User: The target is a DUF402 domain-containing protein from Actinomycetes.

Target sequence: MRTDRRVRRLVTADATWYWSVRQRVEPDYADCRVTLSLFTDAPTKGTGRRVSFVFAPTPTGVISNCYFESGTVIRLPDRHWLNLYEPGTVRRLLDAAAPALERQPAEKALELDGWRYFEDASLRQ

Starting minibinder sequence: DEDEEVYLIVEYVDKDGRSRILEFEEVKKSEAKKKVKEAAKKAKKLIGDDDELEASVAEDKNGNYLVKIFSKKDKGVYTRRMKDAKIFRISVN

A model of the two together, with the target as the first chain:
């Protein structure tokens, strides 16, 4: 696989996050999902955290790039969308999840339903 | 149902995987394949680039048509995923 997942940086007041977008495809392309993963690795301590926003297809949630890595997730019927490769969108998702992160400070890996944070990440309110 | 409408979503995808939606419309399912070709040609005009473009078309499990427009010079970036998909390509030139 020649795809680098294009690991990118996001600097917040409290930490440097590294993030990437990954697509998982079920066999026969019957189902797809797009996952935004963020990491606050501390290489010398091994105390980093991981947060994942999973966008699985639903009747109203369209994964626009089932066959390509475009990072677009679409909510119907209002036709709003997010581009998970846009740093601003990533920052807003991370900010929206802050309460969940604070309630589970010992959890090194947190997997979240991305659709629950869609509205908070959108600029189209 | 021949009057059932589905969404047609056309995106331009650059070499870095960033995309923007060029077209987002409801179309009759019976007309979808014709509308895909028309939308792809319209998208080339909107991009306004000298590069040769290609479109990949896929249908999701709800029957929506997902069209990706990309430069042929960037095709290698996406070739791996296309070989695992039930998709078809059309020239937009």

Expert: The structures and binding effects here are model predictions, so experiments might show something different.

User: Is the Glu26Phe design predicted to be a stronger binder than the starting one, or a weaker one?

Expert: A weaker one. Binder Glu26 forms a salt bridge with target Arg79, which phenylalanine cannot do. That loss may be the cause, though the mutant has no reliable modelled pose.

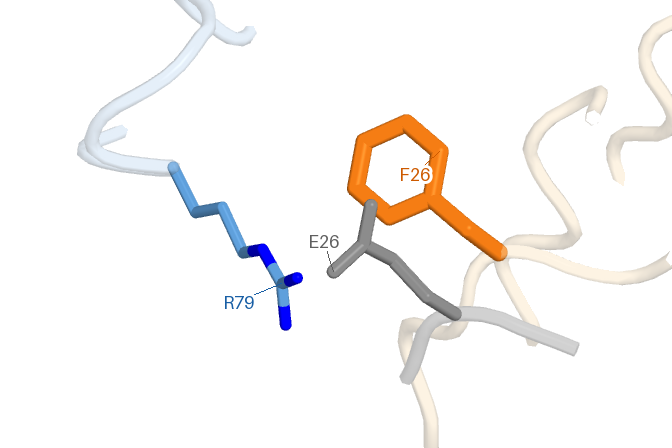
Glu26Phe beside target Arg79, with the old side chain gray, the new one orange and target residues blue. In every panel, a dashed line is a polar contact in that particular model; the text follows the consensus of the predictions, so the two can differ.

User: Would Asp60Asn be expected to bind any differently from the incumbent, the best design so far?

Expert: Yes, more weakly. Binder Asp60 only grazes target Val62, and the mutant's placement is uncertain, so contacts leave this unexplained.

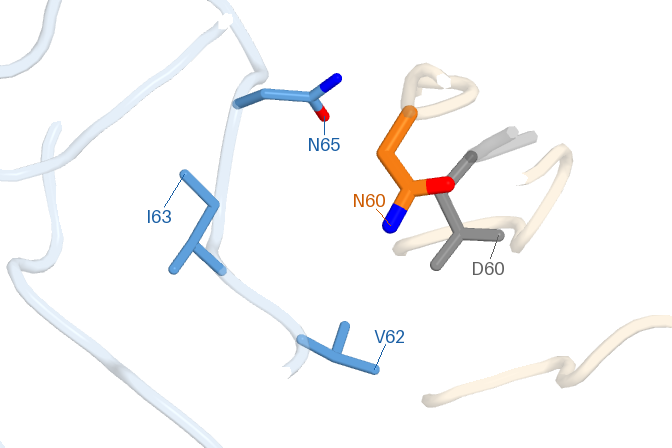
Asp60Asn with target Val62, Ile63 and Asn65.

User: Does Ala85Gly leave predicted affinity intact?

Expert: Yes, it holds. This binder loop residue stops packing against target Tyr67 and a salt bridge to target Glu69 goes, but new contacts with target Tyr29 and Thr58 may compensate. The incumbent stays.

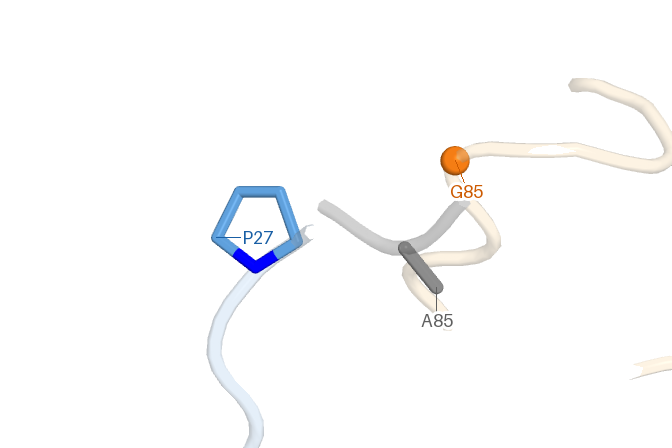
Ala85Gly near target Pro27, with the old binder overlaid on the new pose.

User: Which better describes Ser56Leu in the predictions: stronger than the incumbent, or weaker?

Expert: Stronger, and it is carried forward. Both side chains rest against target Phe68 from the binder's third strand, but leucine probably offers the ring more nonpolar surface. The gain comes despite lost hydrogen bonds to target Arg8 and Thr72.

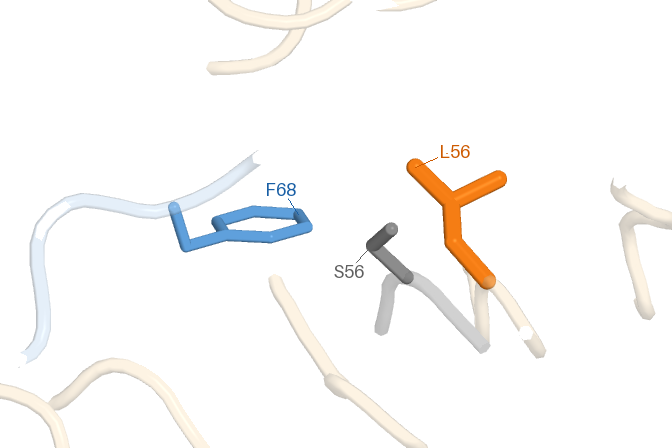
Ser56Leu with target Phe68.

User: Would adding Ala55Ile change modelled binding?

Expert: No, essentially not, so it is not kept. Neither side chain makes lasting contact with the target, although some packing shifts elsewhere.

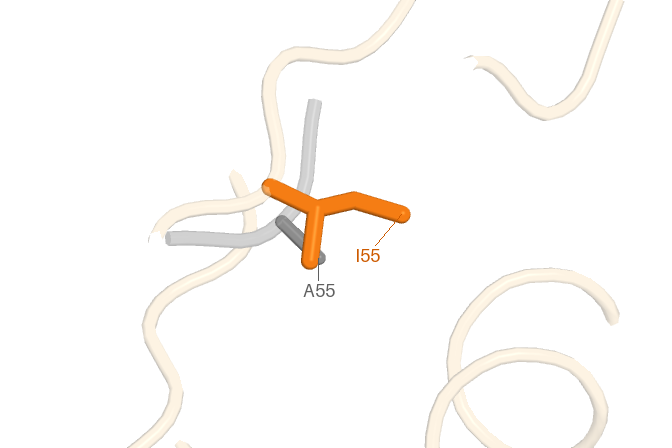
Ala55Ile, with the old binder overlaid and no target residue close enough to draw.

User: Does Glu11Asp preserve computed affinity?

Expert: No, it drops sharply. In the incumbent, Glu11 on the first strand lightly touches target Ser64, Asn65, Ser70 and Thr72. Aspartate keeps the charge but may be too short to reach this polar patch; no dependable pose emerges.

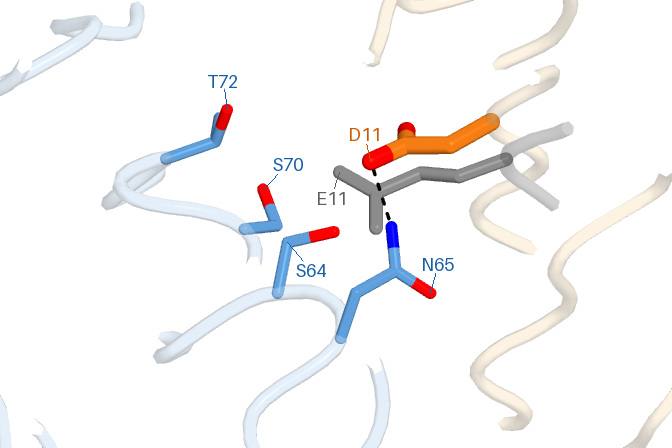
Glu11Asp with target Ser64, Asn65, Ser70 and Thr72.

User: Is Leu66Gln predicted to bind more strongly than the incumbent, or more weakly?

Expert: More weakly. Leu66, on the binder's fourth strand, lies against target Tyr29 and Asn65. Glutamine instead meets target Ser64 and hydrogen-bonds to the Asn65 backbone, apparently a poor trade for nonpolar packing. The salt bridge from binder Arg18 to target Glu86 also disappears.

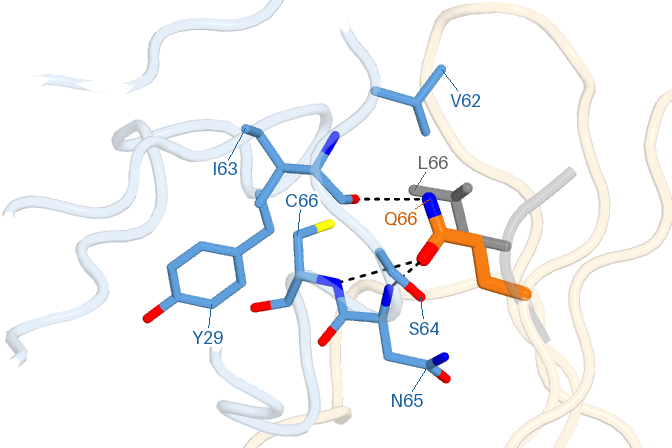
Leu66Gln with target Tyr29, Ser64 and Asn65.

User: Would Ile9Tyr be expected to bind any differently?

Expert: Yes, far more weakly. Binder Ile9 makes a hydrophobic contact with target Ile74. The larger, hydroxyl-bearing ring may not fit there, though the mutant cannot be placed with confidence.

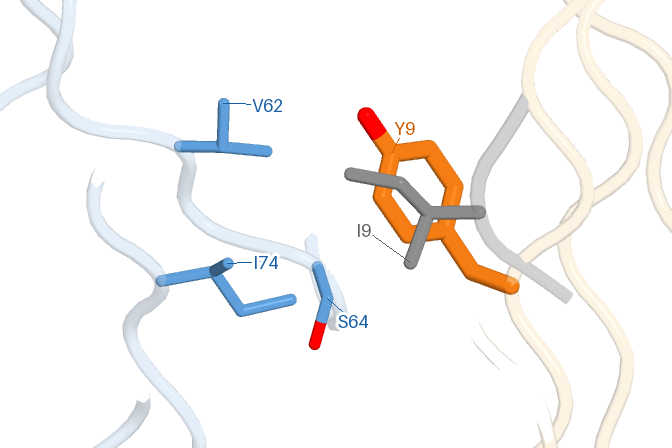
Ile9Tyr with target Val62, Ser64 and Ile74.

User: Does Lys61Arg leave modelled affinity intact?

Expert: Yes, it is about the same. Lys61, in a binder loop, brushes target Ala30, while arginine hydrogen-bonds to the backbone of target Tyr29 and Ala30. Those bonds may merely replace bonds to water. Lysine stays.

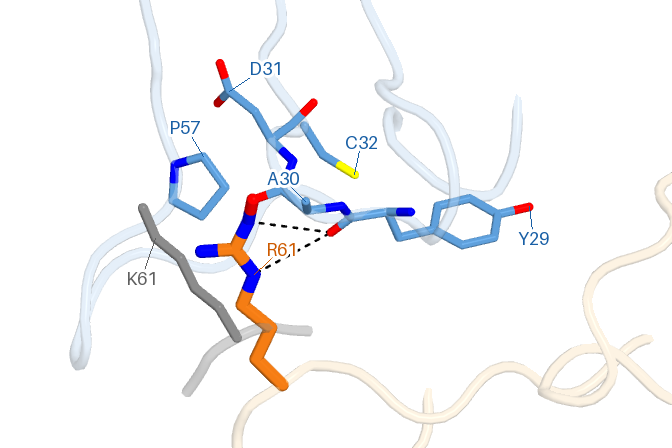
Lys61Arg with target Tyr29 and Ala30.

User: Is Asp60Ala a stronger or a weaker binder in the predictions?

Expert: A weaker one. In this incumbent, Asp60 sits against target Tyr29, whereas alanine only skims target Tyr67, and binder Glu26 loses its salt bridge. Since asparagine also fares worse, the carboxylate may matter.

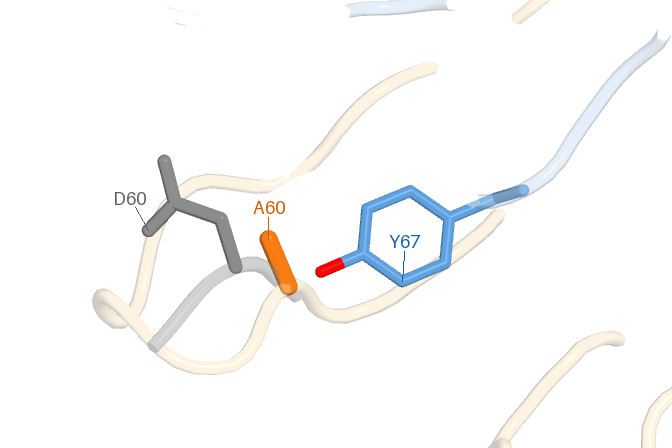
Asp60Ala near target Tyr67, with the old binder overlaid.

User: Would Leu66Val alter predicted binding?

Expert: Yes, it weakens greatly. Valine is nonpolar but shorter and branched near the backbone, so it may miss leucine's contacts with target Tyr29 and Asn65. Its own pose is uncertain.

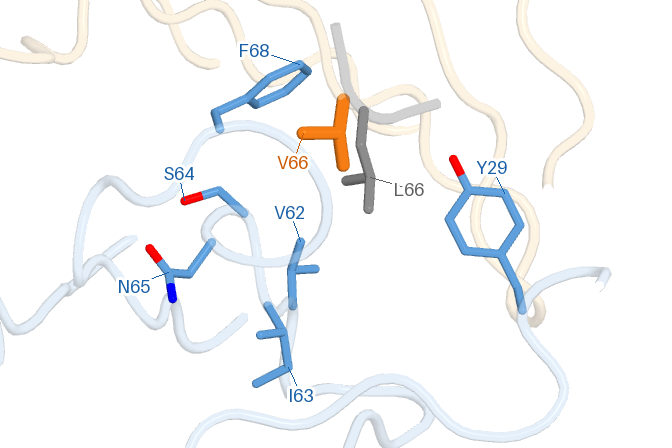
Leu66Val with target Tyr29, Asn65 and Phe68.

User: Does computed affinity stay the same with Leu66Lys?

Expert: No, it falls steeply. There is no trustworthy pose, but putting a charge where leucine packs against target Tyr29 is plausibly costly.

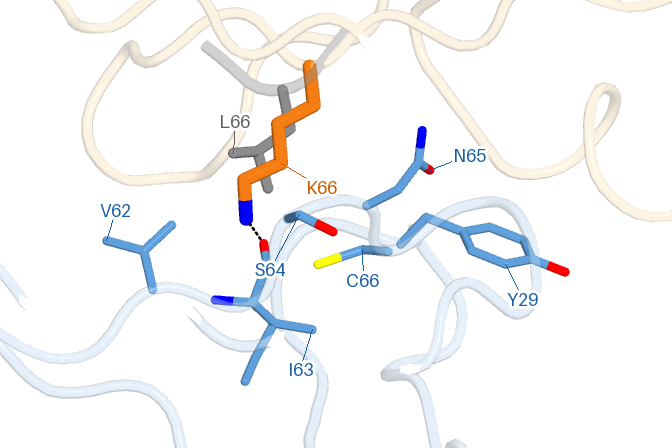
Leu66Lys with target Tyr29, Val62 and Asn65.

User: Which is expected of Asn62Phe: stronger binding than the incumbent, or weaker?

Expert: Neither; it is equivalent and is not kept. Asn62, in a binder loop, scarcely reaches target Thr58 and Pro59. Phenylalanine packs against both and target Pro57, but losing the salt bridge to target Glu86 may offset that.

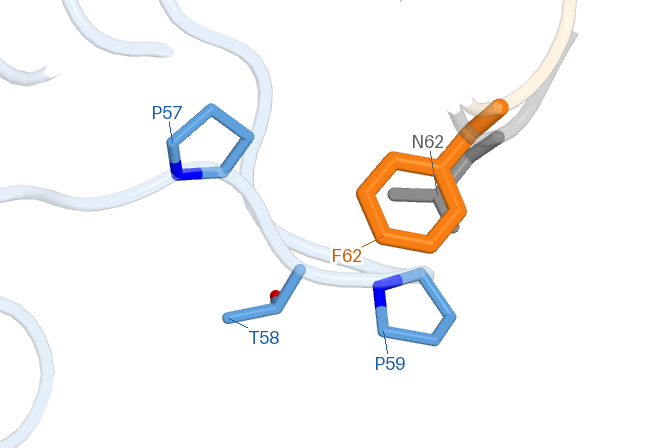
Asn62Phe with target Pro57, Thr58 and Pro59.

User: Would Lys86Asn bind any differently in the model?

Expert: Yes, more weakly. Neither residue steadily touches the target from the binder's fifth strand, and hydrogen bonds are even gained elsewhere, so contacts do not explain the decline.

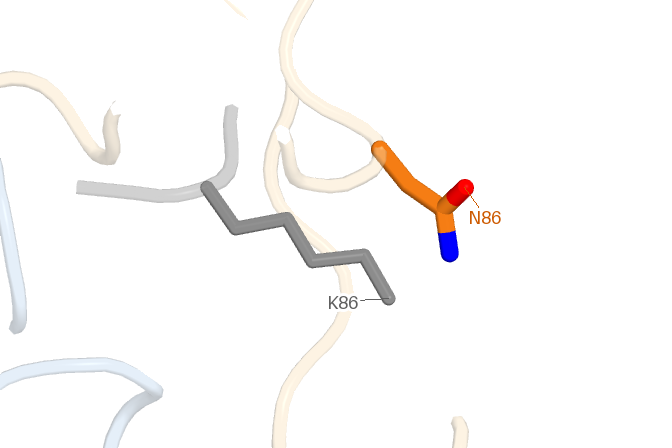
Lys86Asn, with the old binder overlaid and no target residue near enough to show.

User: Does Phe24Gln leave predicted affinity intact?

Expert: No, it drops. Phe24, on the binder's second strand, packs against target Ile74, Leu76 and Arg79, and its backbone hydrogen-bonds to Arg79. Glutamine keeps only the Arg79 contacts, adding a hydrogen bond there. Salt bridges to target Arg79 and Glu86 are lost elsewhere, which may contribute.

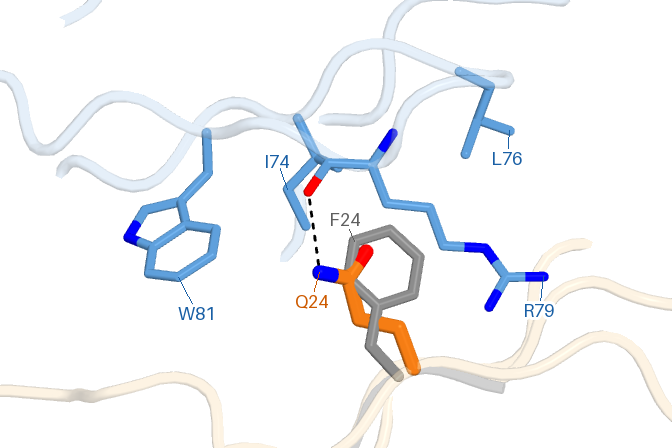
Phe24Gln with target Ile74, Leu76 and Arg79.

User: Is Asn62Ile modelled as a stronger binder or a weaker one?

Expert: A weaker one. Asparagine's contact with target Thr58 and Pro59 is slight, and the mutant's pose is unresolved. Since phenylalanine is tolerated, branching near the loop's backbone is a likelier problem than bulk.

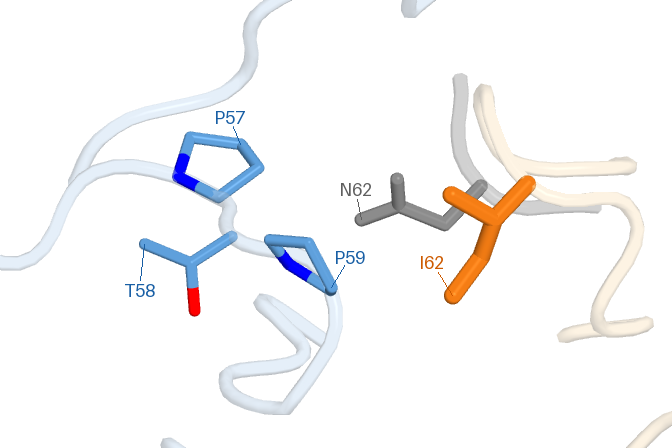
Asn62Ile with target Pro57, Thr58 and Pro59.

User: Would Leu66Phe make a difference to computed binding?

Expert: Yes, it becomes much weaker. The rigid ring may not fit leucine's place by target Tyr29 and Asn65, though no reliable structure shows this. Hydrophobicity alone seems insufficient here.

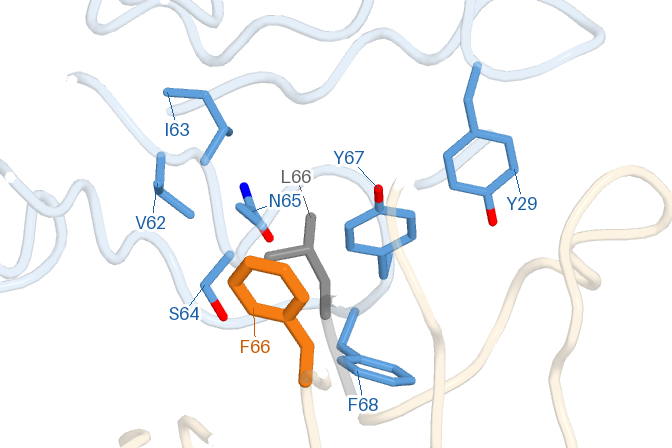
Leu66Phe with target Tyr29, Asn65, Tyr67 and Phe68.

User: Does Ala58His preserve expected affinity?

Expert: No, it declines. Both residues contact target Tyr67 from the binder's third strand, but the salt bridge to target Glu86 is lost. The bulkier histidine may nudge the binder out of position.

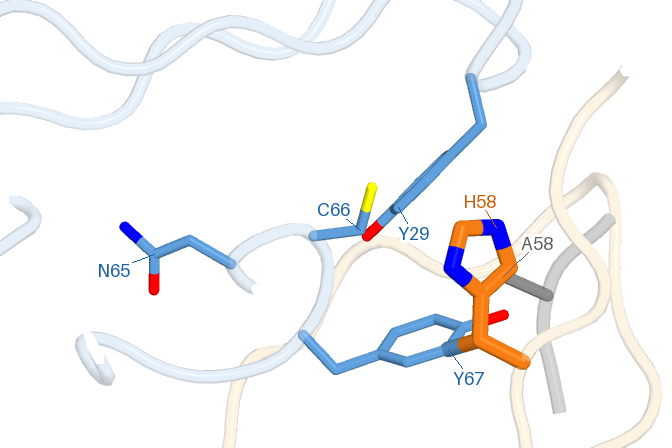
Ala58His with target Tyr29, Asn65 and Tyr67.

User: Is Phe24Ile predicted to be stronger than the incumbent, or weaker?

Expert: Far stronger, and it becomes the incumbent. Isoleucine keeps the packing and backbone hydrogen bond with target Arg79 but gives up target Ile74 and Leu76. Binder Ile21 gains contact with target Thr72, and binder Asp84 with target Tyr29, while binder Met82 leaves target Tyr67. Given the glutamine result, a smaller side chain that remains nonpolar may seat the strand better.

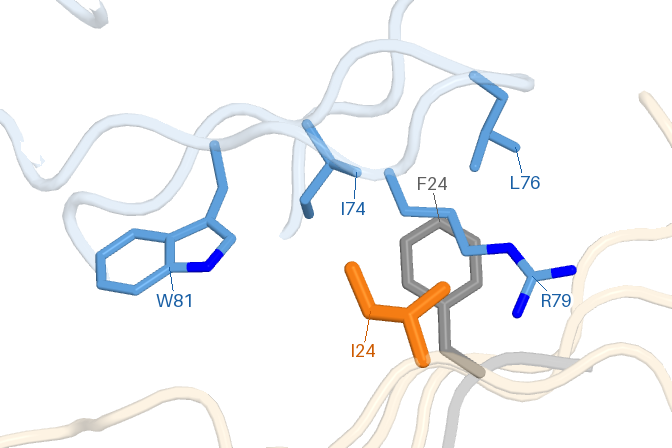
Phe24Ile with target Ile74, Leu76, Arg79 and Trp81.

User: Which design is best overall?

Expert: Ser56Leu/Phe24Ile, which has a confidently modelled interface and is predicted to bind far better than the start.

Its sequence: DEDEEVYLIVEYVDKDGRSRILEIEEVKKSEAKKKVKEAAKKAKKLIGDDDELEALVAEDKNGNYLVKIFSKKDKGVYTRRMKDAKIFRISVN

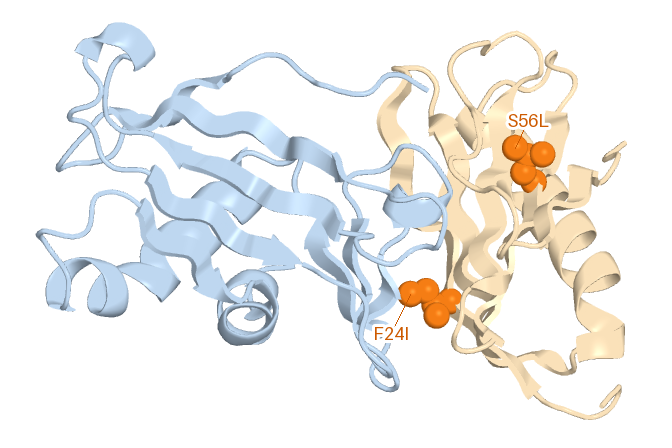
The whole Ser56Leu/Phe24Ile complex, with the target pale blue, the binder pale orange and the changed side chains as orange spheres.

User: What does this target want from a binder?

Expert: The predictions favor aliphatic side chains of particular sizes on two patches. Around target Tyr67 and Phe68, they favor leucine at binder positions 56 and 66 and a small alanine at 58. Along the target strands bearing Ile74 and Arg79, they favor isoleucine at binder positions 9 and 24.

They also favor keeping three acidic residues. In the best design, binder Glu11 hydrogen-bonds to target Ser64, Ser70 and Thr72, binder Glu26 pairs with target Arg79, and binder Asp60 lies against target Tyr67.

The largest predicted penalties come from shortening binder Glu11, putting tyrosine at 9, or replacing Leu66 with valine, lysine or phenylalanine. Glutamine at binder position 24 or 66, histidine at 58, isoleucine at 62 and asparagine at 86 are also best avoided, and extra loop contacts from 61 or 62 bring no computed gain.